Biochemist: The site on this target, fluoroacetyl-CoA thioesterase, has a single aromatic residue, a phenylalanine that follows a proline in a helix. The binder is a nanobody, and both chains are numbered sequentially, with no antibody scheme.

The target sequence is: MDRQLNVGIQGEARLTVDESNTAIAHGSGTVSVLATPALIALLENAAQNSVAPFLEAGNTTVGTMVNIKHLAATPVGLNVVAVSRLTELDGRRLVFEVEARDEVEVVATGVHERFIIKADSFMKRAANKSKS

The starting nanobody is: QVQLVETGGGSVQAGDSLTLSCAASERTSDFYWQGWYRQVPGKEREPVAALGSSGEIRNYADSVEGRFTISRDNAKNTMYLRMSSLKPEDTAVYYCAAQKWDRRRGFRDYWGQGTQVTVSS

Modelled complex:
């Protein structure tokens, strides 16, 4: 257990909507607004970065669940800020409340779960799938 | 190549305050996160405080919450750790760190050389 990791830890991440992160660019739609997959990645980034400084050396987190609603569109040119708050810590399982806002309104809310892993062990297990 | 340089360490008495500075060779607004760590001889380096990318989100280790304040001045590319109500157990070498995305190498952590803080009873 990482003794410095506590419920209430907050995180943030931001992006500017541009052609690289639109629904068109991600193939998830036909309009030029922030893609839901890109928004989800931003929410994950906020949560991941909030805890990374407080993990034991060699540990990281991996996403295990994303349950969000993408409530409003954000056009190219605007900024989006994602925030996270750690609400549950159960062994290696982490639960976050997450929210994103653009310059006008809340554009996403939800819950995200991550799991603390030892990077070396995790990658070794994953690499075993490539054996043949 | 990111360079981080700590200053402001020294010897003080319990109850005193001290402010550490971490000057960065690149824009601090480009970091994913920055933080302060400390290491007591014979122990592993431990986190003390961290800033998010905007400098608005601040998280602290339990042992320093309420006593230490992390902050950043982007115009000077400098992060600070204001330490008040210092205790002998705060004696350690203090390091600043930052994470940046590098197109060729991916996410990279950068560390300063460390500055000694000694708190006497």
């Amino acid at each position: 257990m990482d003794r410095q990791l506590n419920v209430g830890i907050q995180g943030e991440a931001r992006l500017t909507v541009d052609e690289s992160n639109t629904a068109i660019a991600h193939g998830s739609g036909t309009v030029s607004v922030l893609a839901t997959p890109a928004l989800i990645a931003l929410l994950e980034n906020a949560a991941q970065n909030s805890v990374a400084p407080f993990l034991e050396a060699g540990n990281t987190t991996v996403g295990t669940m994303v349950n969000i609603k993408h409530l409003a569109a954000t056009p190219v040119g605007l900024n989006v800020v994602a925030v996270s708050r750690l609400t549950e810590l159960d062994g290696r399982r982490l639960v976050f409340e997450v929210e994103a806002r653009d310059e006008v309104e809340v554009v996403a809310t939800g819950v995200h779960e991550r799991f603390i892993i030892k990077a070396d062990s995790f990658m070794k297990r994953a690499a075993n799938k490539s054996k043949s | 190549q990111v360079q981080l340089v700590e200053t402001g360490g020294g010897s003080v008495q319990a109850g005193d305050s001290l402010t550490l500075s971490c000057a960065a060779s690149e824009r601090t607004s480009d970091f994913y996160w920055q933080g302060w760590y400390r290491q007591v001889p014979g122990k592993e380096r431990e986190p003390v405080a961290a800033l998010g990318s905007s400098g608005e989100i601040r998280n602290y280790a339990d042992s320093v919450e309420g006593r230490f304040t992390i902050s950043r001045d982007n115009a000077k590319n400098t992060m600070y750790l204001r330490m008040s109500s210092l205790k002998p157990e705060d004696t350690a070498v203090y390091y600043c760190a930052a994470q940046k995305w590098d197109r060729r190498r991916g996410f990279r952590d950068y560390w300063g050389q460390g500055t000694q803080v000694t708190v006497s009873s």

How do they meet?

Structural biologist: Every structure and outcome here is computed, and none has been checked by experiment. The binder's Trp33, Tyr37, Pro47 and Ala50 gather around the target's Pro53 and Phe54, while CDR2 runs along the target strand from Ile9 to Glu12. The reference, meaning the best design so far, begins as this nanobody.

Biochemist: Serine in place of the binder's Asp30, in CDR1, makes a better binder. Agree or disagree?

Structural biologist: Disagree; it is predicted to bind worse. Asp30 has no steady contact with the target, yet the variant cannot be placed with confidence. The contacts don't explain this.

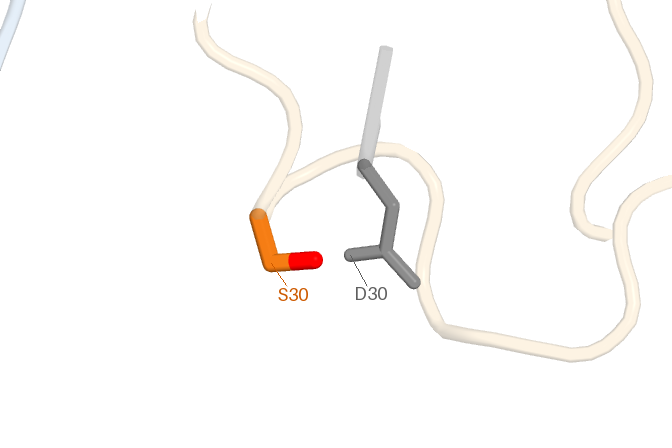
Serine in place of Asp30, with no target residue near enough to draw; close-ups show old side chains in gray, new ones in orange and target residues in blue. The close-ups each come from a single predicted structure, whose polar contacts are dashed; a bond that most other predictions lack is treated as absent in the text.

Biochemist: Should tyrosine in place of Phe107, in CDR3, enhance or reduce affinity?

Structural biologist: It is expected to enhance it. Phe107 makes no lasting contact, whereas tyrosine grazes the target's Asn45 and Gln48. Its hydroxyl may suit those polar amides, although no hydrogen bond appears. This design becomes the reference.

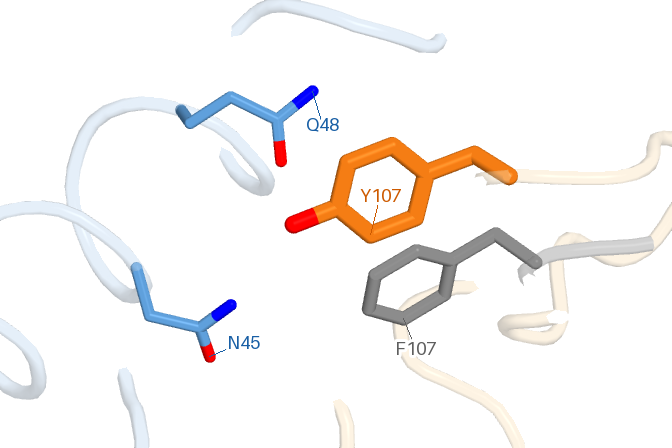
Tyrosine in place of Phe107, with the target's Asn45 and Gln48.

Biochemist: With asparagine in place of Trp33, arginine in place of Gly52, asparagine in place of Ser54 and tryptophan in place of Asn59, would binding get stronger?

Structural biologist: No, it is predicted to weaken greatly. In the reference, Trp33 lies against the target's Asn49, Ala52 and Pro53. In CDR2, Gly52 brushes the target's Glu12, Ser54 hydrogen-bonds to it, and Asn59 rests on Ile9 and Phe54 while bonding to the Gln10 backbone. The variant has no reliable pose, and no single change can be blamed.

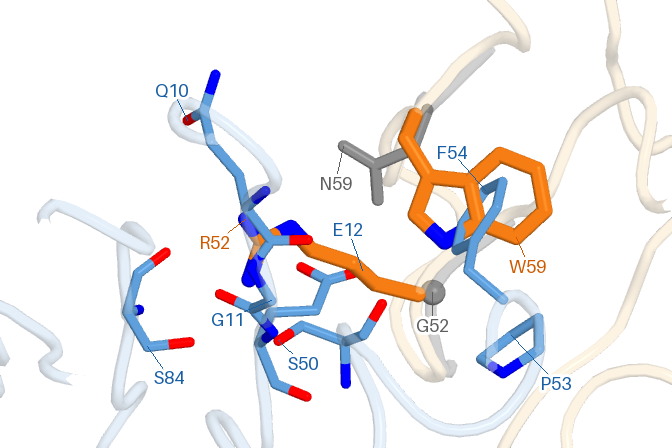
Tryptophan in place of Asn59 and arginine in place of Gly52, overlaid on the reference pose near the target's Gln10, Glu12 and Phe54.

Biochemist: Take isoleucine in place of Gly52, threonine in place of Ser54, serine in place of Gly55 and glutamine in place of Ile57. Tighter or looser?

Structural biologist: Far looser, by prediction, with no dependable pose. The reference's glycines skim the target's Glu12, Ser54 bonds to it, and Ile57 covers Gln10 through Glu12. Glycine allows close approach and unusual backbone angles, so the loop may be crowded or reshaped, but these changes can't be separated.

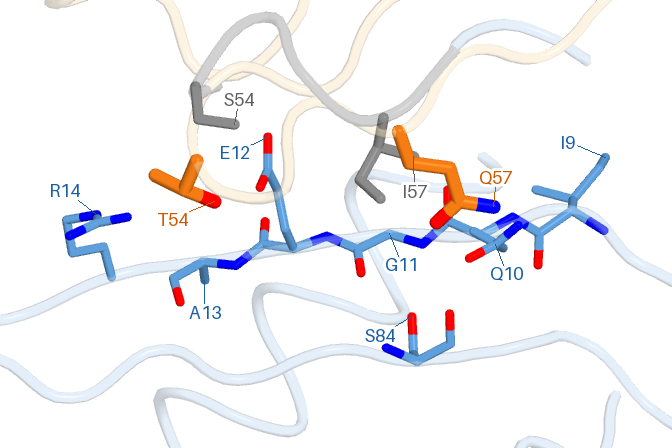
Glutamine in place of Ile57 and threonine in place of Ser54, overlaid on the reference pose beside the target's Ile9 through Arg14.

Biochemist: True or false: tyrosine in place of Ser53, in CDR2, outperforms the reference.

Structural biologist: False; it is predicted to underperform. Serine only brushes the target's Glu12 and Ala13, while tyrosine leans on Arg14 and hydrogen-bonds to it. That looks like a gain, so the contacts don't account for the result.

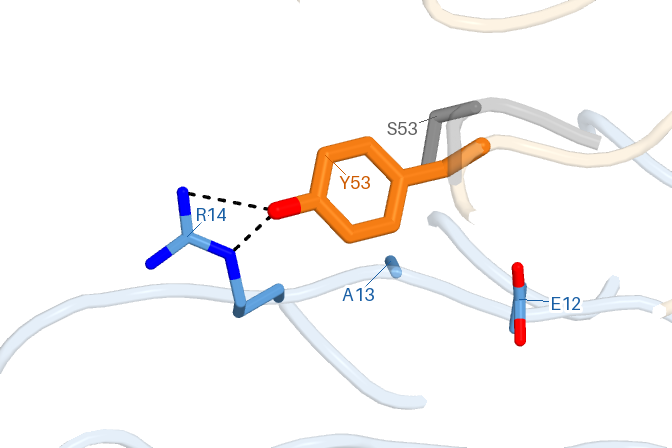
Tyrosine in place of Ser53, with the target's Glu12, Ala13 and Arg14.

Biochemist: Rank aspartate in place of Asn59 against the reference. Which binds more strongly?

Structural biologist: The reference, by a wide predicted margin, and the variant's position is uncertain. Asparagine's amide can donate a hydrogen bond to the target's Gln10 backbone. Aspartate has nearly the same shape but cannot donate, and would probably bury a charge beside Ile9 and Phe54.

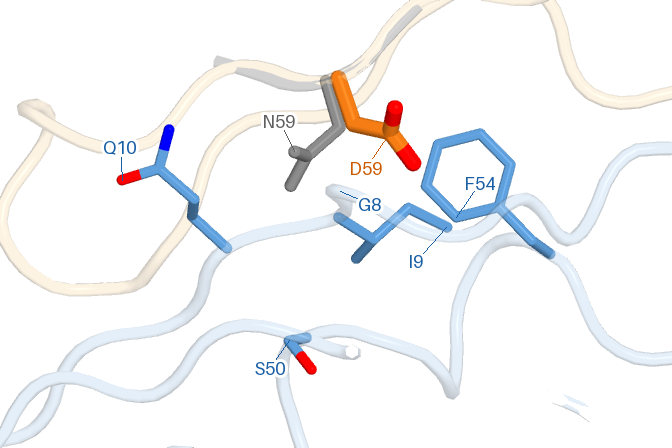
Aspartate in place of Asn59, overlaid on the reference pose near the target's Ile9, Gln10 and Phe54.

Biochemist: Glutamate in place of Asn59 gives a better binder. Do you agree?

Structural biologist: I disagree; modelled binding is far worse, again without a trustworthy pose. Extra reach restores no donor for the target's Gln10 backbone, and the charge would still sit beside nonpolar side chains.

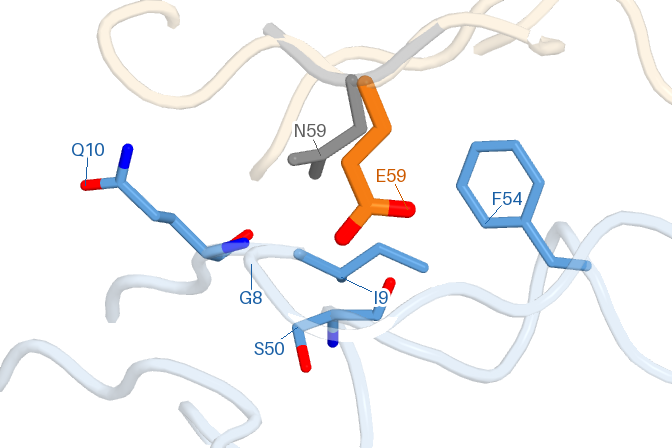
Glutamate in place of Asn59, overlaid on the reference pose near the target's Ile9, Gln10 and Phe54.

Biochemist: Is tyrosine in place of Asn59 enhancing or reducing?

Structural biologist: It is expected to reduce affinity sharply, and no convincing pose emerges. Tyrosine is neutral, so charge cannot be the whole story. I infer that the space by the target's Ile9 and Phe54 needs both asparagine's compact size and its bond to Gln10.

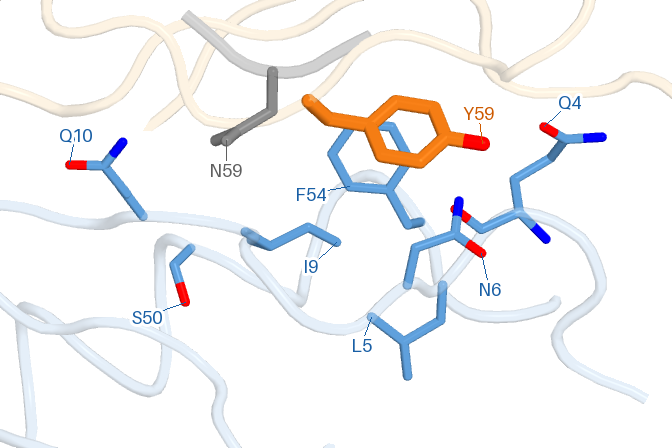
Tyrosine in place of Asn59, overlaid on the reference pose near the target's Ile9, Gln10 and Phe54.

Biochemist: Would leucine in place of Ile57 strengthen binding?

Structural biologist: No, it is predicted to weaken it greatly. Isoleucine lies across the target's Gln10, Gly11 and Glu12, but with leucine the binder has no assured placement. The two are isomers, so shape is the likely issue: isoleucine branches next to the backbone, which favors strand geometry and may fit the flat surface at Gly11.

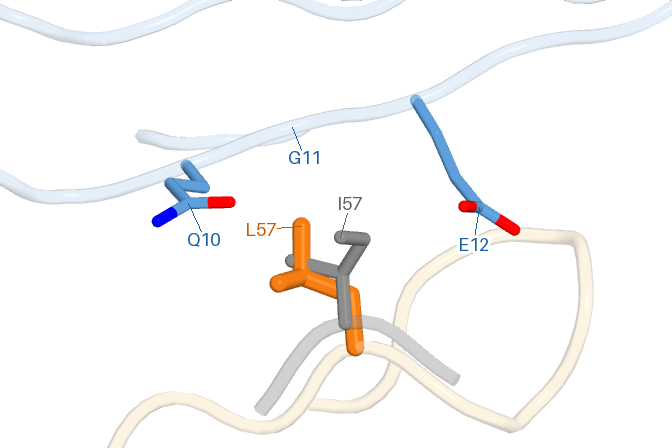
Leucine in place of Ile57, with the target's Gln10, Gly11 and Glu12.

Biochemist: Is serine in place of Tyr32, in CDR1, tighter or looser?

Structural biologist: Tighter, in the prediction. The reference's tyrosine presses on the target's Asn49, which serine hardly reaches. Less contact doesn't itself explain a gain, though the ring may be an awkward fit against this polar stretch of helix. This is the new reference.

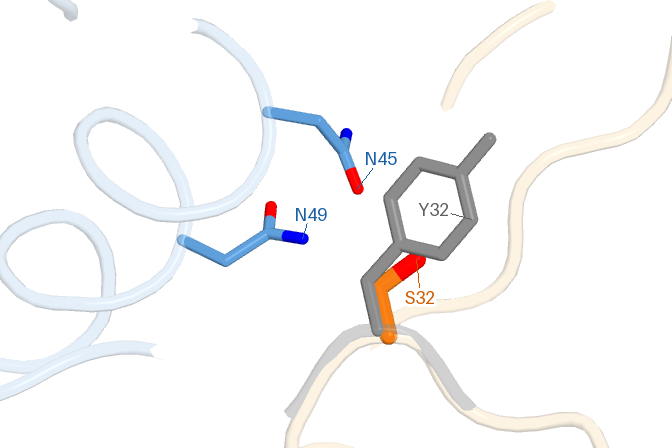
Serine in place of Tyr32, with the target's Asn45 and Asn49.

Biochemist: On this background, tyrosine in place of Ser53 outperforms the reference. True or false?

Structural biologist: False; the two are predicted to roughly tie. Serine just touches the target's Glu12, while tyrosine makes a backbone hydrogen bond to it and spreads over Glu12, Ala13 and Arg14. The same change fared worse earlier, so its effect seems to depend on context. Serine stays.

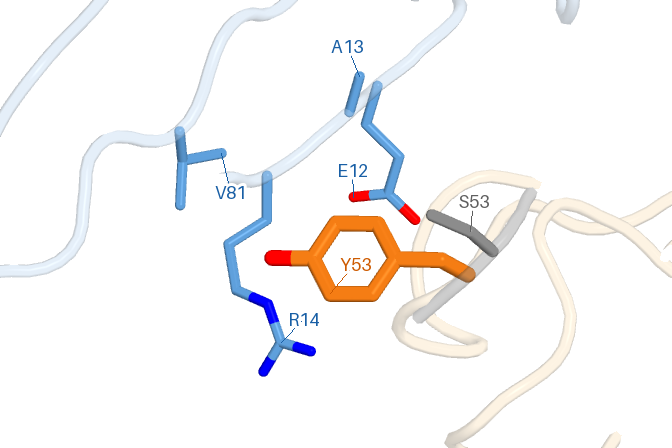
Tyrosine in place of Ser53, with the target's Glu12, Ala13, Arg14 and Val81.

Biochemist: Which binds more strongly, the reference or asparagine in place of Ser53?

Structural biologist: Neither; their computed binding looks about equivalent. Asparagine adds a backbone hydrogen bond to the target's Glu12 and also bonds to Arg14. Such bonds may merely replace bonds to water, so the reference stands.

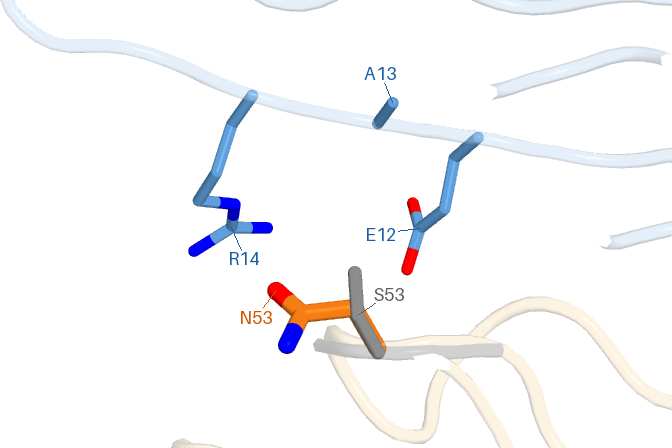
Asparagine in place of Ser53, with the target's Glu12, Ala13 and Arg14.

Biochemist: Glutamate in place of Ser54, with lysine in place of Glu56, makes a better binder. Agree or disagree?

Structural biologist: Agree; it is predicted to bind better. Glu54 gives up serine's side-chain bond to the target's Glu12 but keeps the backbone bond, rests on Glu12 and Arg14, and forms a salt bridge with Arg14. Glu56 only grazes Glu12, whereas Lys56 bonds to it through the backbone. The binder's Ser53, Gly55 and Ile57 also gain bonds to Glu12, while its Ala61 loses the target's Gln4. Better charge matching is plausible, but neither change can take sole credit. Both enter the reference.

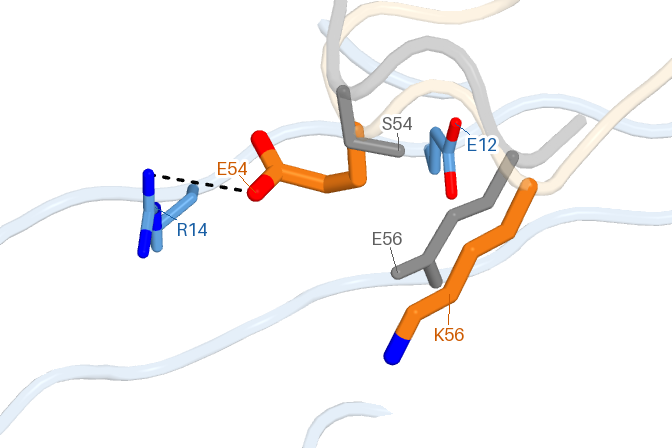
Glutamate in place of Ser54 and lysine in place of Glu56, with the target's Glu12 and Arg14.

Biochemist: Combine serine in place of Asp30, tyrosine in place of Ser53, serine in place of Glu54 and serine in place of Asp102. Enhancing or reducing?

Structural biologist: Expected to be enhancing, so all are kept. Tyr53 trades serine's bond to the target's Glu12 backbone for one from its own backbone, and covers Glu12 through Arg14. Ser54 gives up the salt bridge and regains its side-chain bond to Glu12. Ser30 now brushes Arg14, and the binder's Ser29 bonds to that arginine through its backbone. Position 102, in CDR3, has no steady contact either way, and binder residues 55 to 57 lose their backbone bonds to Glu12. Neither Ser30 nor Tyr53 helped alone, so the gain belongs to the set.

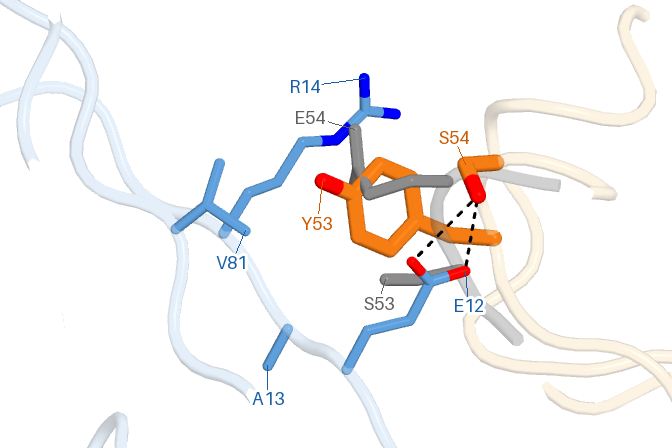
Tyrosine in place of Ser53 and serine in place of Glu54, with the target's Glu12, Ala13, Arg14 and Val81.

Biochemist: If this reference carried aspartate in place of Asn59, would binding get stronger?

Structural biologist: No, predicted binding falls steeply and the pose is again unreliable. The changes elsewhere apparently cannot replace asparagine's bond to the target's Gln10 and its fit against Ile9 and Phe54.

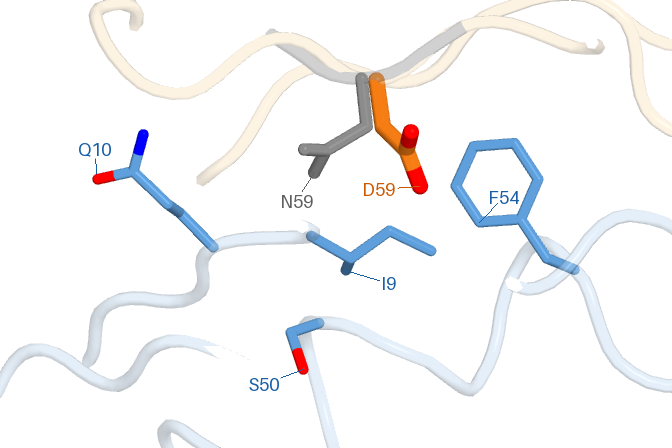
Aspartate in place of Asn59, overlaid on the reference pose near the target's Ile9, Gln10, Ser50 and Phe54.

Biochemist: Which design is best overall?

Structural biologist: The current reference, which has a confidently modelled interface and is predicted to bind far better than the start. It carries Ser30, Ser32, Tyr53, Lys56, Ser102 and Tyr107, with Ser54 restored.

Its sequence is: QVQLVETGGGSVQAGDSLTLSCAASERTSSFSWQGWYRQVPGKEREPVAALGYSGKIRNYADSVEGRFTISRDNAKNTMYLRMSSLKPEDTAVYYCAAQKWSRRRGYRDYWGQGTQVTVSS

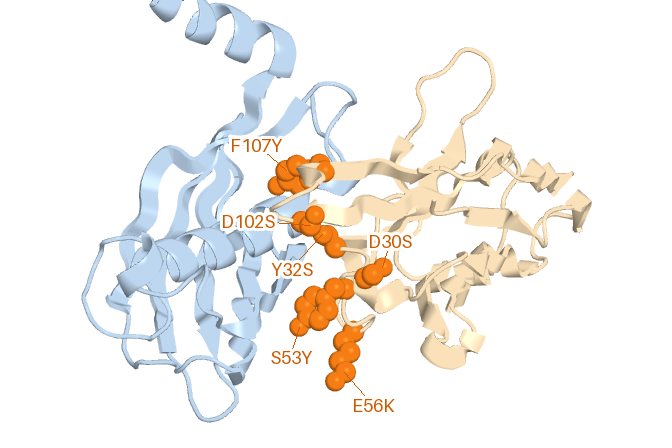
The whole final complex, with the target pale blue, the binder pale orange and side chains that differ from the start as orange spheres.

Biochemist: What does this target want from a binder?

Structural biologist: The predictions favor a compact amide at binder position 59, bonding to the target's Gln10 backbone, and isoleucine at 57, lying over Gly11. The binder's Trp33, Tyr37, Pro47 and Ala50 supply aromatic and nonpolar cover for the target's Pro53 and Phe54, and its Asp62 bonds to Gln4 and Asn6, though none of these is varied alone.

The target's Glu12 and Arg14 allow more choice: binder position 54 can hold serine or glutamate in suitable company, while tyrosine at 53 and lysine at 56 appear in gains only alongside other changes. Near the polar helix, the predictions prefer small serine at 32 and tyrosine at 107. They argue against acids or tyrosine at 59, leucine at 57, and assuming that extra contacts mean tighter binding.